# Notebook: a nanobody against a Bathyarchaeota nuclease-like domain

The target was a Phage-Barnase-EndoU-ColicinE5/D-RelE like nuclease 2 domain-containing protein from Candidatus Bathyarchaeota archaeon; the chain used may be one domain of it.

Target sequence: MEGCDEFTVSDNVVKHVFKRHRDWVNMIGLRSVEDVKTFMMDVLKRPDEVYRDNFNGNIRYFLRRISDDYWLCVITVGSEARTAYLINQKKYSRYRVARWL

The binder was a 121-residue nanobody, numbered straight along its chain rather than by an antibody scheme.

Starting design: QVQLQESGGGLVQPGGSLRLSCAASGRISRNYLMSWFRQAPGKEREFVATALGSGDRAFYADSVQGRFTVSRDNAKNTVYLQMNSLKPEDTAVYYCAIVLIGPDGSYEKYWGQGTQVTVSS

Predicted starting complex, target first:
């Protein structure tokens, strides 16, 4: 793929993730907003899988596998990250069929 | 019901290297993460690195990126932390942790007893 994707992970989004998605943040042991931002940027730059939403082509799902049955998913609209959350095998399988192109 | 034992700590001069090991024993689930943390005197325990579950990916705190490397030996249920270019600021007790992840995203975390790393001239 030619060129580099540029992504924006704003401080407000990082604070949202740090506040509202504490399960995976605590699971990995990230203790600061800076750690969360670094991790989200790493997922966006080096994903294991990337999918586009089948209803809104501006939405993309960047997946990083963190264990056999779990992925971290960062969602973007355009080049802007909007959130990050944990996906288990059940949700992954459902999205593969019903949500992702 | 998981036990962790760290080893490999010691005294080293600035610029030196150490390799830490963490061996896990007991019942380990299909989904787990193994991580390194450290705690300097008078400070909170801080994240250092995590070995992601498939064993081919790792994530590092900014302060150690490029100097530390995590690796795993799945046959031995052991994680390693290779620490290069050590600085006095790396002086801390280093702890290994394992997170066992359940089917609903719940988890259990277990800690080792720690190994001292001292970087001084």
């Amino acid at each position: 793929m030619e060129g580099c994707d540029e992504f924006t992970v704003s401080d407000n989004v990082v604070k949202h993730v740090f506040k509202r998605h504490r399960d995976w943040v605590n699971m990995i042991g990230l203790r600061s907003v800076e750690d969360v931002k670094t991790f989200m940027m790493d997922v966006l730059k080096r994903p294991d899988e990337v999918y586009r939403d089948n209803f809104n082509g501006n939405i993309r799902y960047f997946l990083r596998r963190i264990s056999d049955d779990y992925w971290l998913c960062v969602i973007t609209v355009g080049s802007e990250a909007r959130t990050a959350y944990l996906i288990n095998q059940k949700k992954y399988s459902r999205y593969r069929v019903a949500r992702w192109l | 019901q998981v036990q962790l034992q760290e080893s490999g700590g010691g005294l080293v001069q600035p610029g030196g290297s150490l390799r830490l090991s963490c061996a896990a024993s007991g019942r380990i689930s299909r989904n787990y993460l193994m991580s390194w943390f450290r705690q300097a005197p008078g400070k909170e325990r801080e994240f250092v690195a995590t070995a992601l579950g498939s064993g081919d990916r790792a994530f590092y705190a900014d302060s150690v990126q490029g100097r530390f490397t995590v690796s795993r030996d799945n046959a031995k249920n052991t994680v390693y932390l290779q620490m290069n270019s050590l600085k006095p600021e790396d002086t801390a007790v280093y702890y290994c942790a394992i997170v066992l992840i359940g089917p609903d995203g719940s988890y259990e975390k277990y800690w080792g007893q720690g190994t001292q790393v001292t970087v001084s001239s």

Structures and verdicts alike were computed from predicted complexes, never measured.

In the starting model, the binder's three CDRs and part of its framework met the target. In CDR1, R30 formed a salt bridge with target D69, N31 hydrogen-bonded to target S67, D68 and D69, and L33 packed against target M27 and I66. In CDR2, L52 lay on target R64 and I66, G53 paired backbone to backbone with target I66, R57 reached target D48, and F59 sat against target L30, T38 and F39. In CDR3, V99, I101 and Y107 covered target M27, while the backbones of G102, P103 and G105 hydrogen-bonded to target Y70. The framework added E44, in a salt bridge with target R31, and F47, against target G29 and L30. This design was the first reference.

## 1. N31F + R57W

Both mutations replaced polar side chains. N31 in CDR1 hydrogen-bonded to target S67, D68 and D69. R57 in CDR2 held a salt bridge with target D48 and a hydrogen bond to the backbone of target R46, though it also sat near the like-charged R64.

Binding outlook for N31F + R57W: likely negative, by a large predicted margin. The reference stayed. The model gave no trustworthy placement, so new contacts could not be read. A likely reason is that neither hydrocarbon-rich ring could replace the lost polar and charged partners, but the pair was not separated.

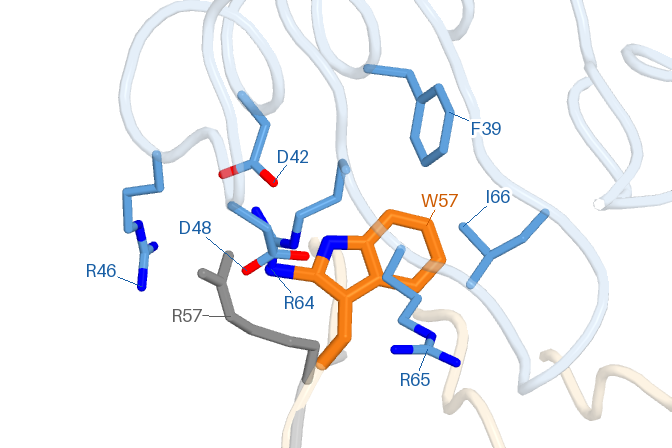
Close-up of R57W, with target residues F39, D42, R46, D48, R64, R65 and I66; the old side chain is gray, the new one orange and the target's residues blue. Throughout, dashed lines are the polar contacts of just the one model drawn; some don't hold up in repeat predictions, and the text doesn't count them.

## 2. R30H + I101Y + P103L

R30 in CDR1 bridged to target D69. In CDR3, I101 packed on target M27 and Y70, and P103 hydrogen-bonded to Y70 through its backbone.

Taken together, R30H + I101Y + P103L appeared to disfavor binding strongly in the prediction, and the reference was kept. Again the modelled complex was too uncertain to read contacts from. Histidine is a weaker positive partner for an acid than arginine, which may have contributed; the three effects could not be told apart.

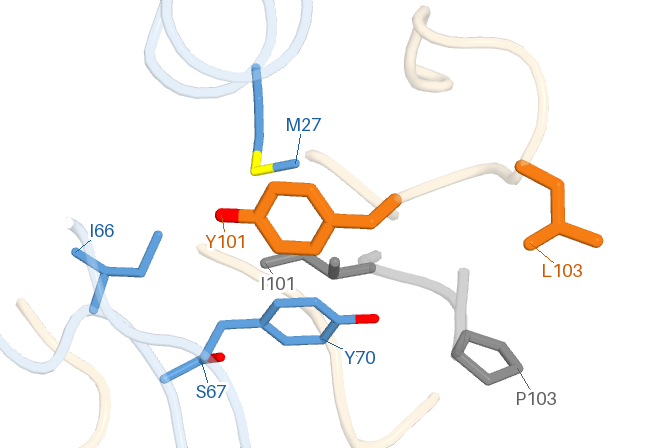
Close-up of I101Y and P103L, laid onto the earlier design's pose, with target residues M27, I66, S67 and Y70.

## 3. L52F

This single mutation exchanged one hydrophobic CDR2 side chain for a larger, aromatic one. L52 had packed on target R64 and I66.

L52F was predicted to be, relative to the reference, highly beneficial for binding the target. It was carried forward as the new reference. F52 kept I66 and added target F39, while its listed packing on R64 disappeared. L33 lost its firm contacts with M27 and I66, yet the computed result still rose. The likely reason is that an aromatic ring suited the hydrophobic surface around F39 and I66.

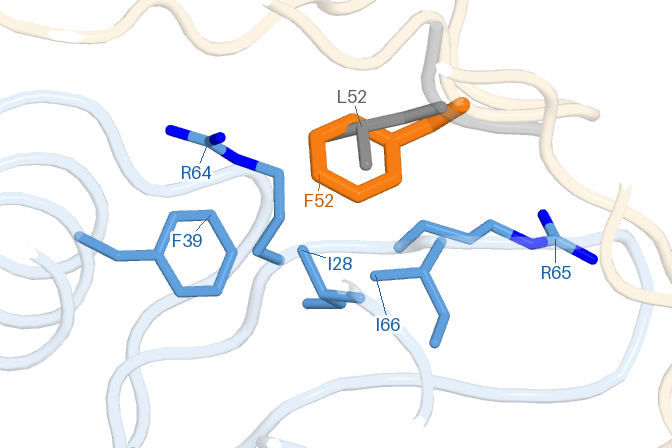
Close-up of L52F, with target residues I28, F39, R64, R65 and I66.

## 4. R30P + S54N

In the new reference, R30 bridged to both target D68 and D69. S54 in CDR2 packed on target S67 and D68 and hydrogen-bonded to D68.

Binding outlook for R30P + S54N: likely negative, a plain predicted loss. The reference stood. P30 kept only a trace of contact with D68, while N54 gained packing on target R65 but no longer showed the hydrogen bond. Losing arginine's positive charge opposite two acids is the likelier cause, though the mutations were tested together.

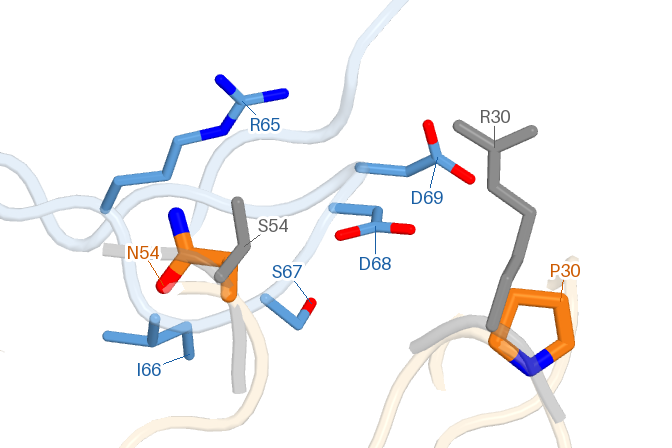
Close-up of S54N and R30P, with target residues R65, I66, S67, D68 and D69.

## 5. L33W + S54H + Y107Q

L33 now made only slight contact with target M27. S54 hydrogen-bonded to target D68, and Y107 in CDR3 packed on M27 and hydrogen-bonded to its backbone.

Taken together, L33W + S54H + Y107Q appeared to disfavor binding by a large predicted margin, leaving the reference unchanged. W33 gained target M27, I28 and I66, and H54 gained R65. Against that, Q107 lost its hydrogen bond, R30 lost its bridge to D68, and the G102 backbone bond to Y70 vanished. These losses may have outweighed the gains, but the contacts do not settle which mutation was responsible.

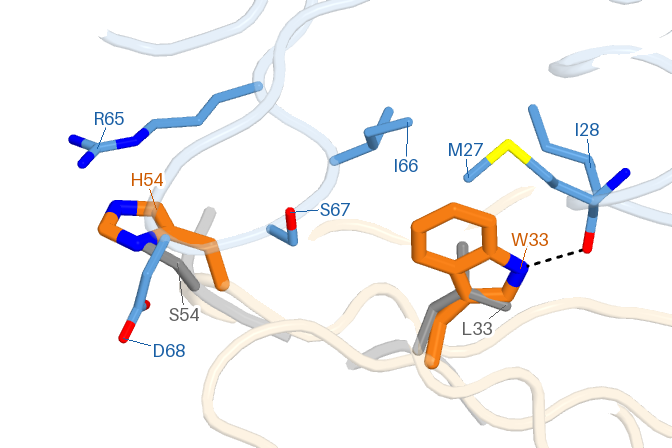
Close-up of S54H and L33W, with target residues M27, I28, R65, I66, S67 and D68.

## 6. S54G

Here S54, with its packing on target S67 and D68 and its hydrogen bond to D68, was replaced alone.

S54G was predicted to be, relative to the reference, neutral for binding the target. It was not carried forward. G54 retained only light contact with target R65, S67 and D68. The serine side chain therefore seemed to contribute little to the computed binding, despite its visible hydrogen bond.

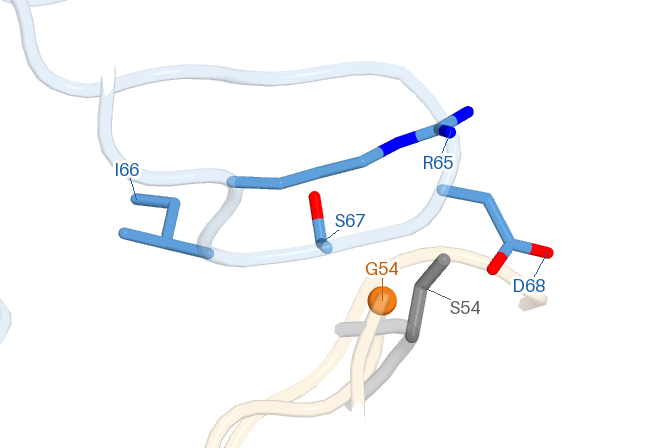
Close-up of S54G, with target residues R65, I66, S67 and D68.

## 7. S54T + I101Q

S54 touched target S67 and D68 as before. I101 packed its hydrophobic side chain on target M27 and Y70.

Binding outlook for S54T + I101Q: likely negative, with a large predicted drop. The reference remained. No dependable pose emerged, so the replacement contacts are unknown. Glutamine's polar side chain was probably a poor substitute for isoleucine beside M27, although S54T came with it.

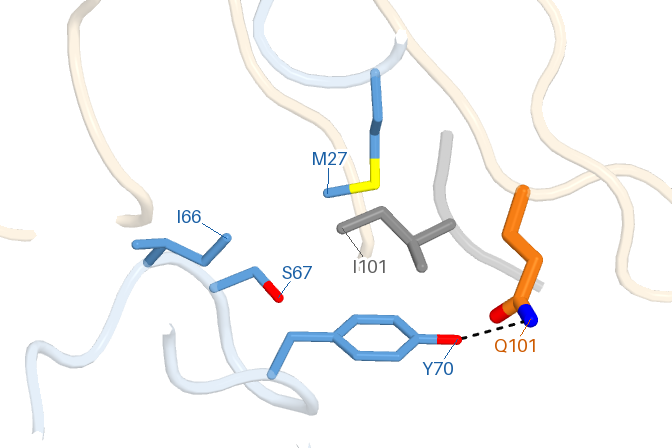
Close-up of I101Q, with target residues M27, I66, S67 and Y70.

## 8. F52L + P103V + G105K

F52 packed on target F39 and I66. P103 and G105 each hydrogen-bonded to target Y70 through the backbone.

Taken together, F52L + P103V + G105K appeared to disfavor binding, a plain predicted loss, and the reference was retained. L52 still touched F39, R64 and I66, but V103 lost its backbone bond. K105 kept its own and added a salt bridge with target D23 and packing on target L86. Those additions did not rescue the result; the loss of an aromatic ring at 52 may be part of the reason.

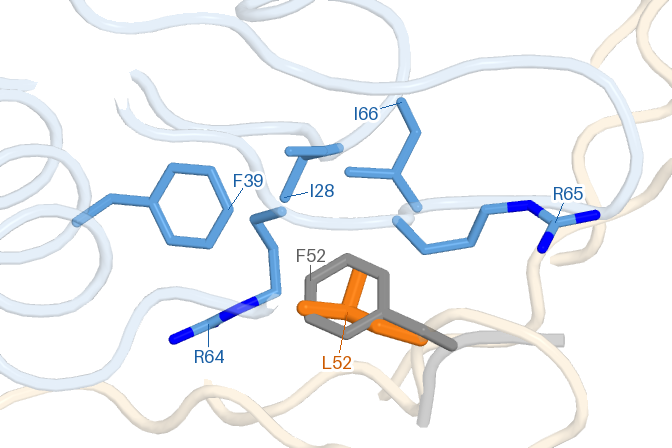
Close-up of F52L, with target residues I28, F39, R64, R65 and I66.

## 9. R30N + F59I + I101W

R30 bridged to target D68 and D69, F59 packed on target T38, F39 and D42, and I101 packed on M27 and Y70.

R30N + F59I + I101W was predicted to be, relative to the reference, highly detrimental to binding the target. The reference did not change. N30 lost both salt bridges and I59 lost T38. W101 spread over target M27, I66, S67 and Y70, but the G53 backbone pairing with I66 disappeared. Missing charge at 30 and disrupted pairing at 53 may explain the fall, without isolating a culprit.

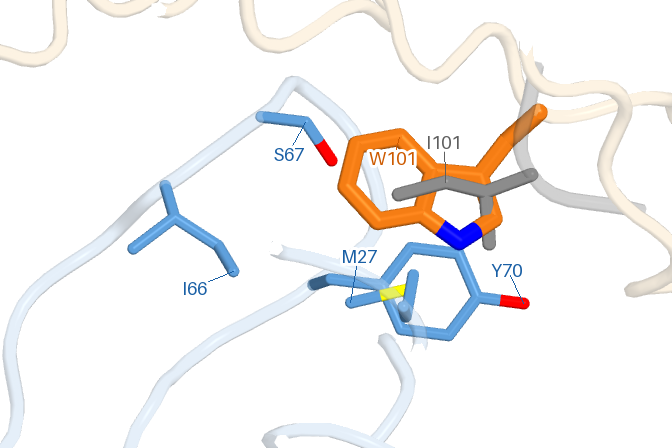
Close-up of I101W, with target residues M27, I66, S67 and Y70.

## 10. Y32N + L33F + A58P

All three old residues made slight contacts: Y32 with target I66 and S67, L33 with M27, and A58 in CDR2 with R64.

Binding outlook for Y32N + L33F + A58P: likely positive, a plain predicted gain. All three mutations entered the new reference. F33 packed on target M27 and I28, P58 formed a backbone hydrogen bond to R64, and N32 changed little in contact. Better hydrophobic coverage by F33 is a plausible contributor, but the gain belongs to the group.

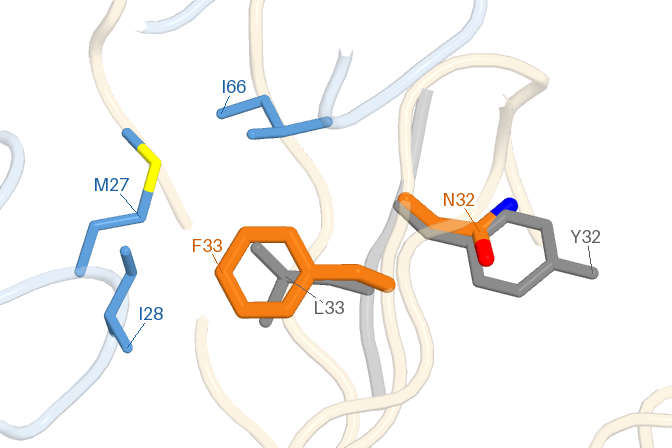
Close-up of L33F and Y32N, with target residues M27, I28 and I66.

## 11. R57K + P103V

R57 packed on target R46 and R64, bridged to D48, and hydrogen-bonded to R64 through its backbone. P103 kept its backbone bond to Y70.

Taken together, R57K + P103V appeared to be binding-neutral in the prediction and was not adopted. Every listed contact at both positions survived. Lysine preserved the positive charge facing D48, which probably explains the small effect at 57.

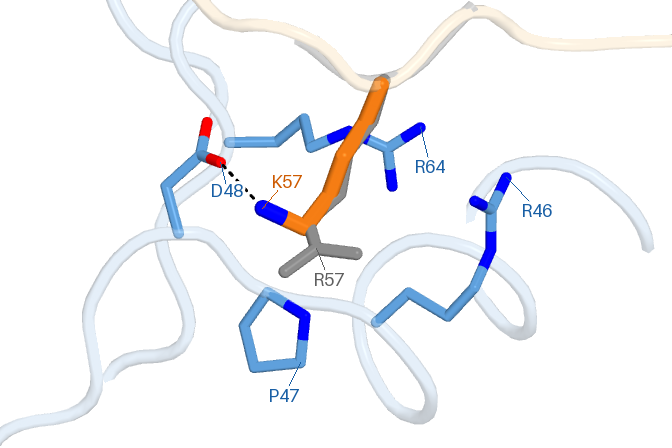
Close-up of R57K, with target residues R46, P47, D48 and R64.

## 12. R57I + F59Y

R57 had the same contacts as before, including the D48 salt bridge. F59 packed on target T38, F39 and D42.

R57I + F59Y was predicted to be, relative to the reference, neutral for binding the target, and the reference stayed. I57 kept its packing and backbone bond but lost the salt bridge. Y59 kept its packing and gained a hydrogen bond to the backbone of F39, while D62 lost its bond to T38. Gains and losses may have offset one another.

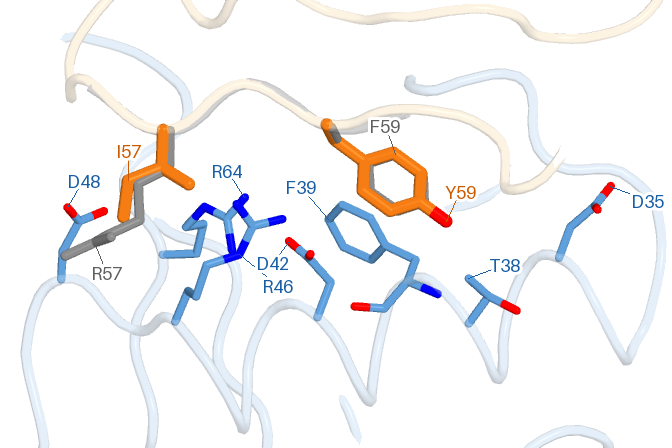
Close-up of F59Y and R57I, with target residues D35, T38, F39, D42, R46, D48 and R64.

## 13. S54I + R57K + G105A

S54 packed on target R65 and S67 and hydrogen-bonded to D68, including its backbone. R57 again bridged to D48, and G105 lightly touched M27 and Y70.

Binding outlook for S54I + R57K + G105A: likely neutral. None was carried forward. I54 kept its packing without the hydrogen bonds, and K57 preserved R57's contacts. A105 gained a backbone bond to Y70 as P103 lost one. The likely reading is that the polar bonds at 54 were dispensable.

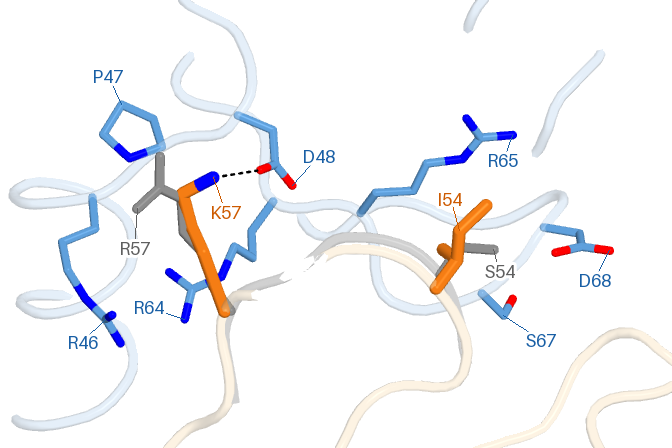
Close-up of R57K and S54I, with target residues R46, P47, D48, R64, R65, S67 and D68.

## 14. S54G + D56G

S54 had the contacts just described. D56, also in CDR2, had no steady contact with the target.

Taken as a pair, S54G + D56G appeared to favor binding, a plain predicted gain, and both became part of the reference. G54 and G56 made only slight contacts. F52 gained packing on target R64; R57 lost its D48 salt bridge but gained a backbone bond to D48. Small residues may suit this stretch, though the contacts do not fully explain the improvement or divide it between the mutations.

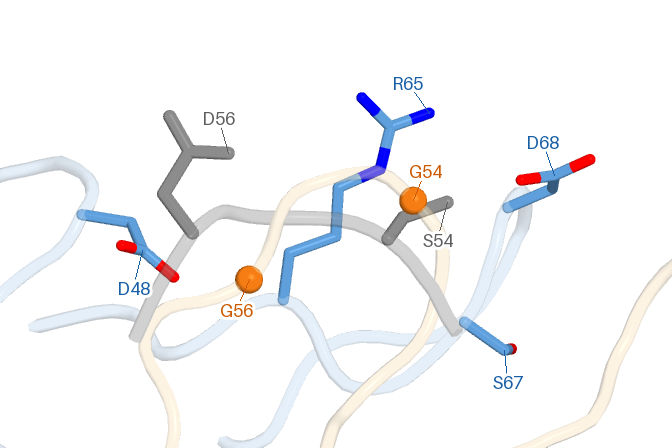
Close-up of S54G and D56G, with target residues D48, R65, S67 and D68.

## 15. R57K + I101K

R57 now packed on target R46 and R64, with backbone bonds to D48 and R64. I101 still packed on M27 and Y70.

R57K + I101K was predicted to be, relative to the reference, highly detrimental to binding the target. The reference was unchanged. K57 regained the D48 salt bridge, but K101 had no steady partner, and E44 lost its bridge to target R31. Placing a charged side chain at hydrophobic position 101 is the likelier problem, since R57K had been tolerated in earlier combinations.

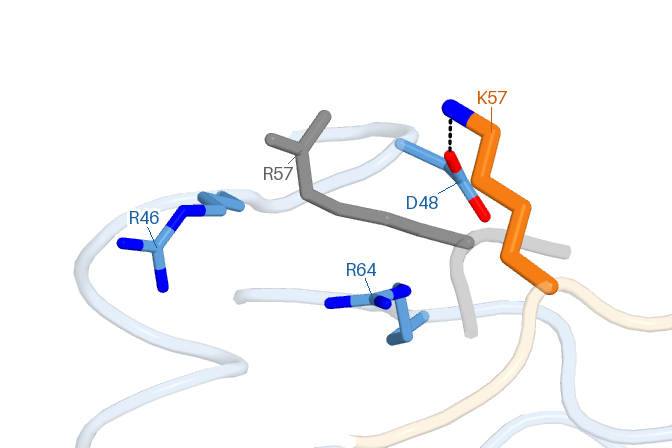
Close-up of R57K, with target residues R46, D48 and R64.

## 16. P58V + K109Y

P58 made light contact with target D42 and R64. K109 in CDR3 hydrogen-bonded to the backbones of target N26 and M27.

Binding outlook for P58V + K109Y: likely negative, with a large predicted loss. The reference held. The pose was too uncertain to assign new contacts. Tyrosine may not have replaced lysine's long, charged reach, but P58V could equally have contributed.

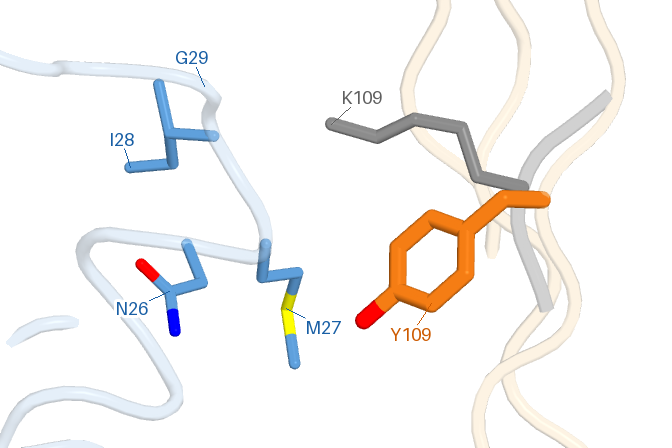
Close-up of K109Y, laid onto the earlier design's pose, with target residues N26, M27, I28 and G29.

## 17. G56Q

G56 alone was changed; it had only lightly touched target D48, R64 and R65.

Taken on its own, G56Q appeared to disfavor binding, a plain predicted loss, so glycine remained in the reference. Q56 packed on R65, but F52 lost its packing on R64 and R57 lost its backbone bond to D48. The bulkier side chain probably cost more in neighboring contacts than it gained.

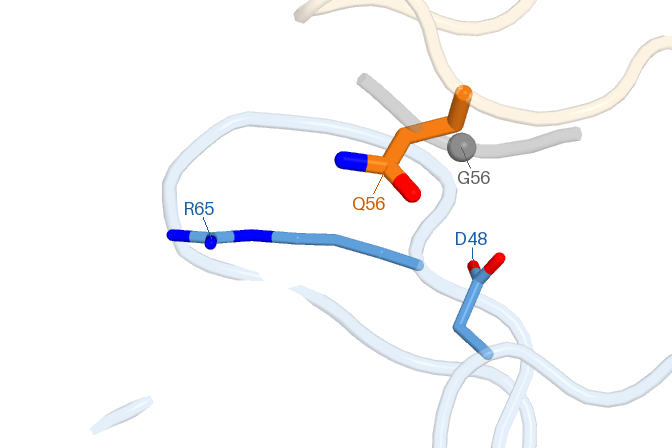
Close-up of G56Q, with target residues D48 and R65.

## 18. F52I + F59W + V99I

F52 packed on target I28, F39, R64 and I66. F59 covered T38, F39 and D42, and V99 in CDR3 packed on M27.

F52I + F59W + V99I was predicted to be, relative to the reference, highly detrimental to binding the target, and was not adopted. I52 kept only I66. W59 added target V43 and R64 and a hydrogen bond to D42 but lost T38; I99 still met M27. The G53 backbone pairing with I66 also vanished. Losing the aromatic ring at 52 may have mattered most, though the combination leaves doubt.

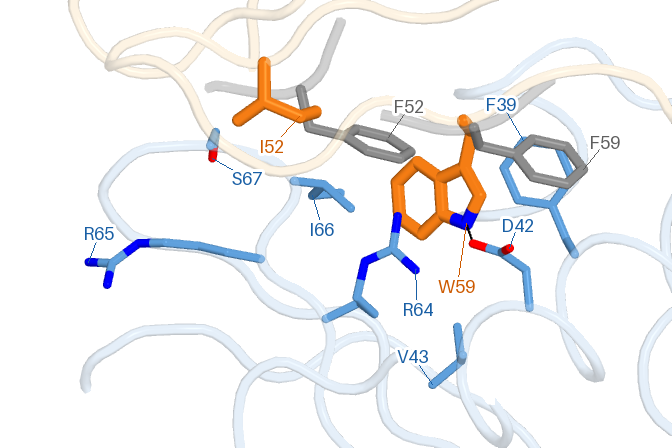
Close-up of F59W and F52I, with target residues F39, D42, V43, R64, R65, I66 and S67.

## What this target wants from a binder

The overall best was the reference set by S54G + D56G, which also carried L52F, Y32N, L33F and A58P. It was predicted to bind far better than the starting design.

Best design: QVQLQESGGGLVQPGGSLRLSCAASGRISRNNFMSWFRQAPGKEREFVATAFGGGGRPFYADSVQGRFTVSRDNAKNTVYLQMNSLKPEDTAVYYCAIVLIGPDGSYEKYWGQGTQVTVSS

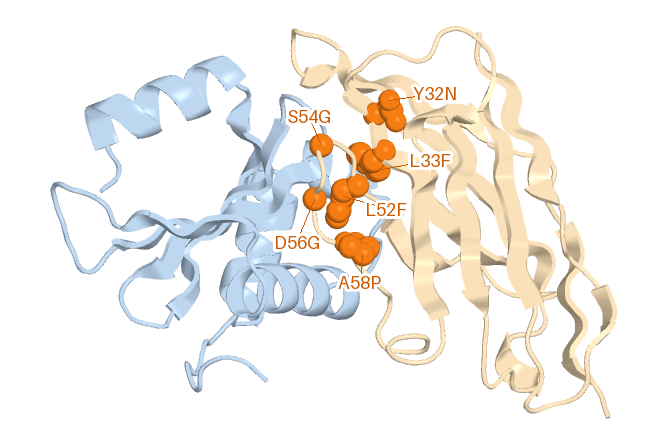
The whole final complex, with the target pale blue, the binder pale orange and the side chains that differ from the start as orange spheres.

The predictions most clearly favor an aromatic phenylalanine at binder position 52, over target I28, F39, R64 and I66. Leucine was worse there when tested alone, and both later retreats from phenylalanine fell within losing combinations. Phenylalanine at 33 looks useful over M27 and I28, but its gain was shared; tryptophan there appeared in a losing group.

At 101, the predictions favor keeping isoleucine against M27 and Y70. Larger aromatic, polar and charged replacements all accompanied large losses, though never alone. At 30, arginine is the safer choice opposite D68 and D69, since histidine, proline and asparagine all came with losses. N31 and K109 also merit keeping for their polar contacts, on thinner evidence.

Glycine is favored at 56, where glutamine alone was worse. Position 54 is more forgiving: glycine alone was neutral. Position 57 tolerated lysine or isoleucine in neutral combinations, so its salt bridge with D48 seems optional. At 59, phenylalanine is a sound choice and tyrosine was tolerated, while isoleucine and tryptophan appeared only in losing groups.

The broad advice is to pair hydrophobic side chains with the M27, F39 and I66 surface, keep positive charge facing D68 and D69, and preserve the backbone pairing of G53 with I66. Avoid adding bulk at 56 or polarity at 101, and do not assume that an extra contact will bring a better predicted binder.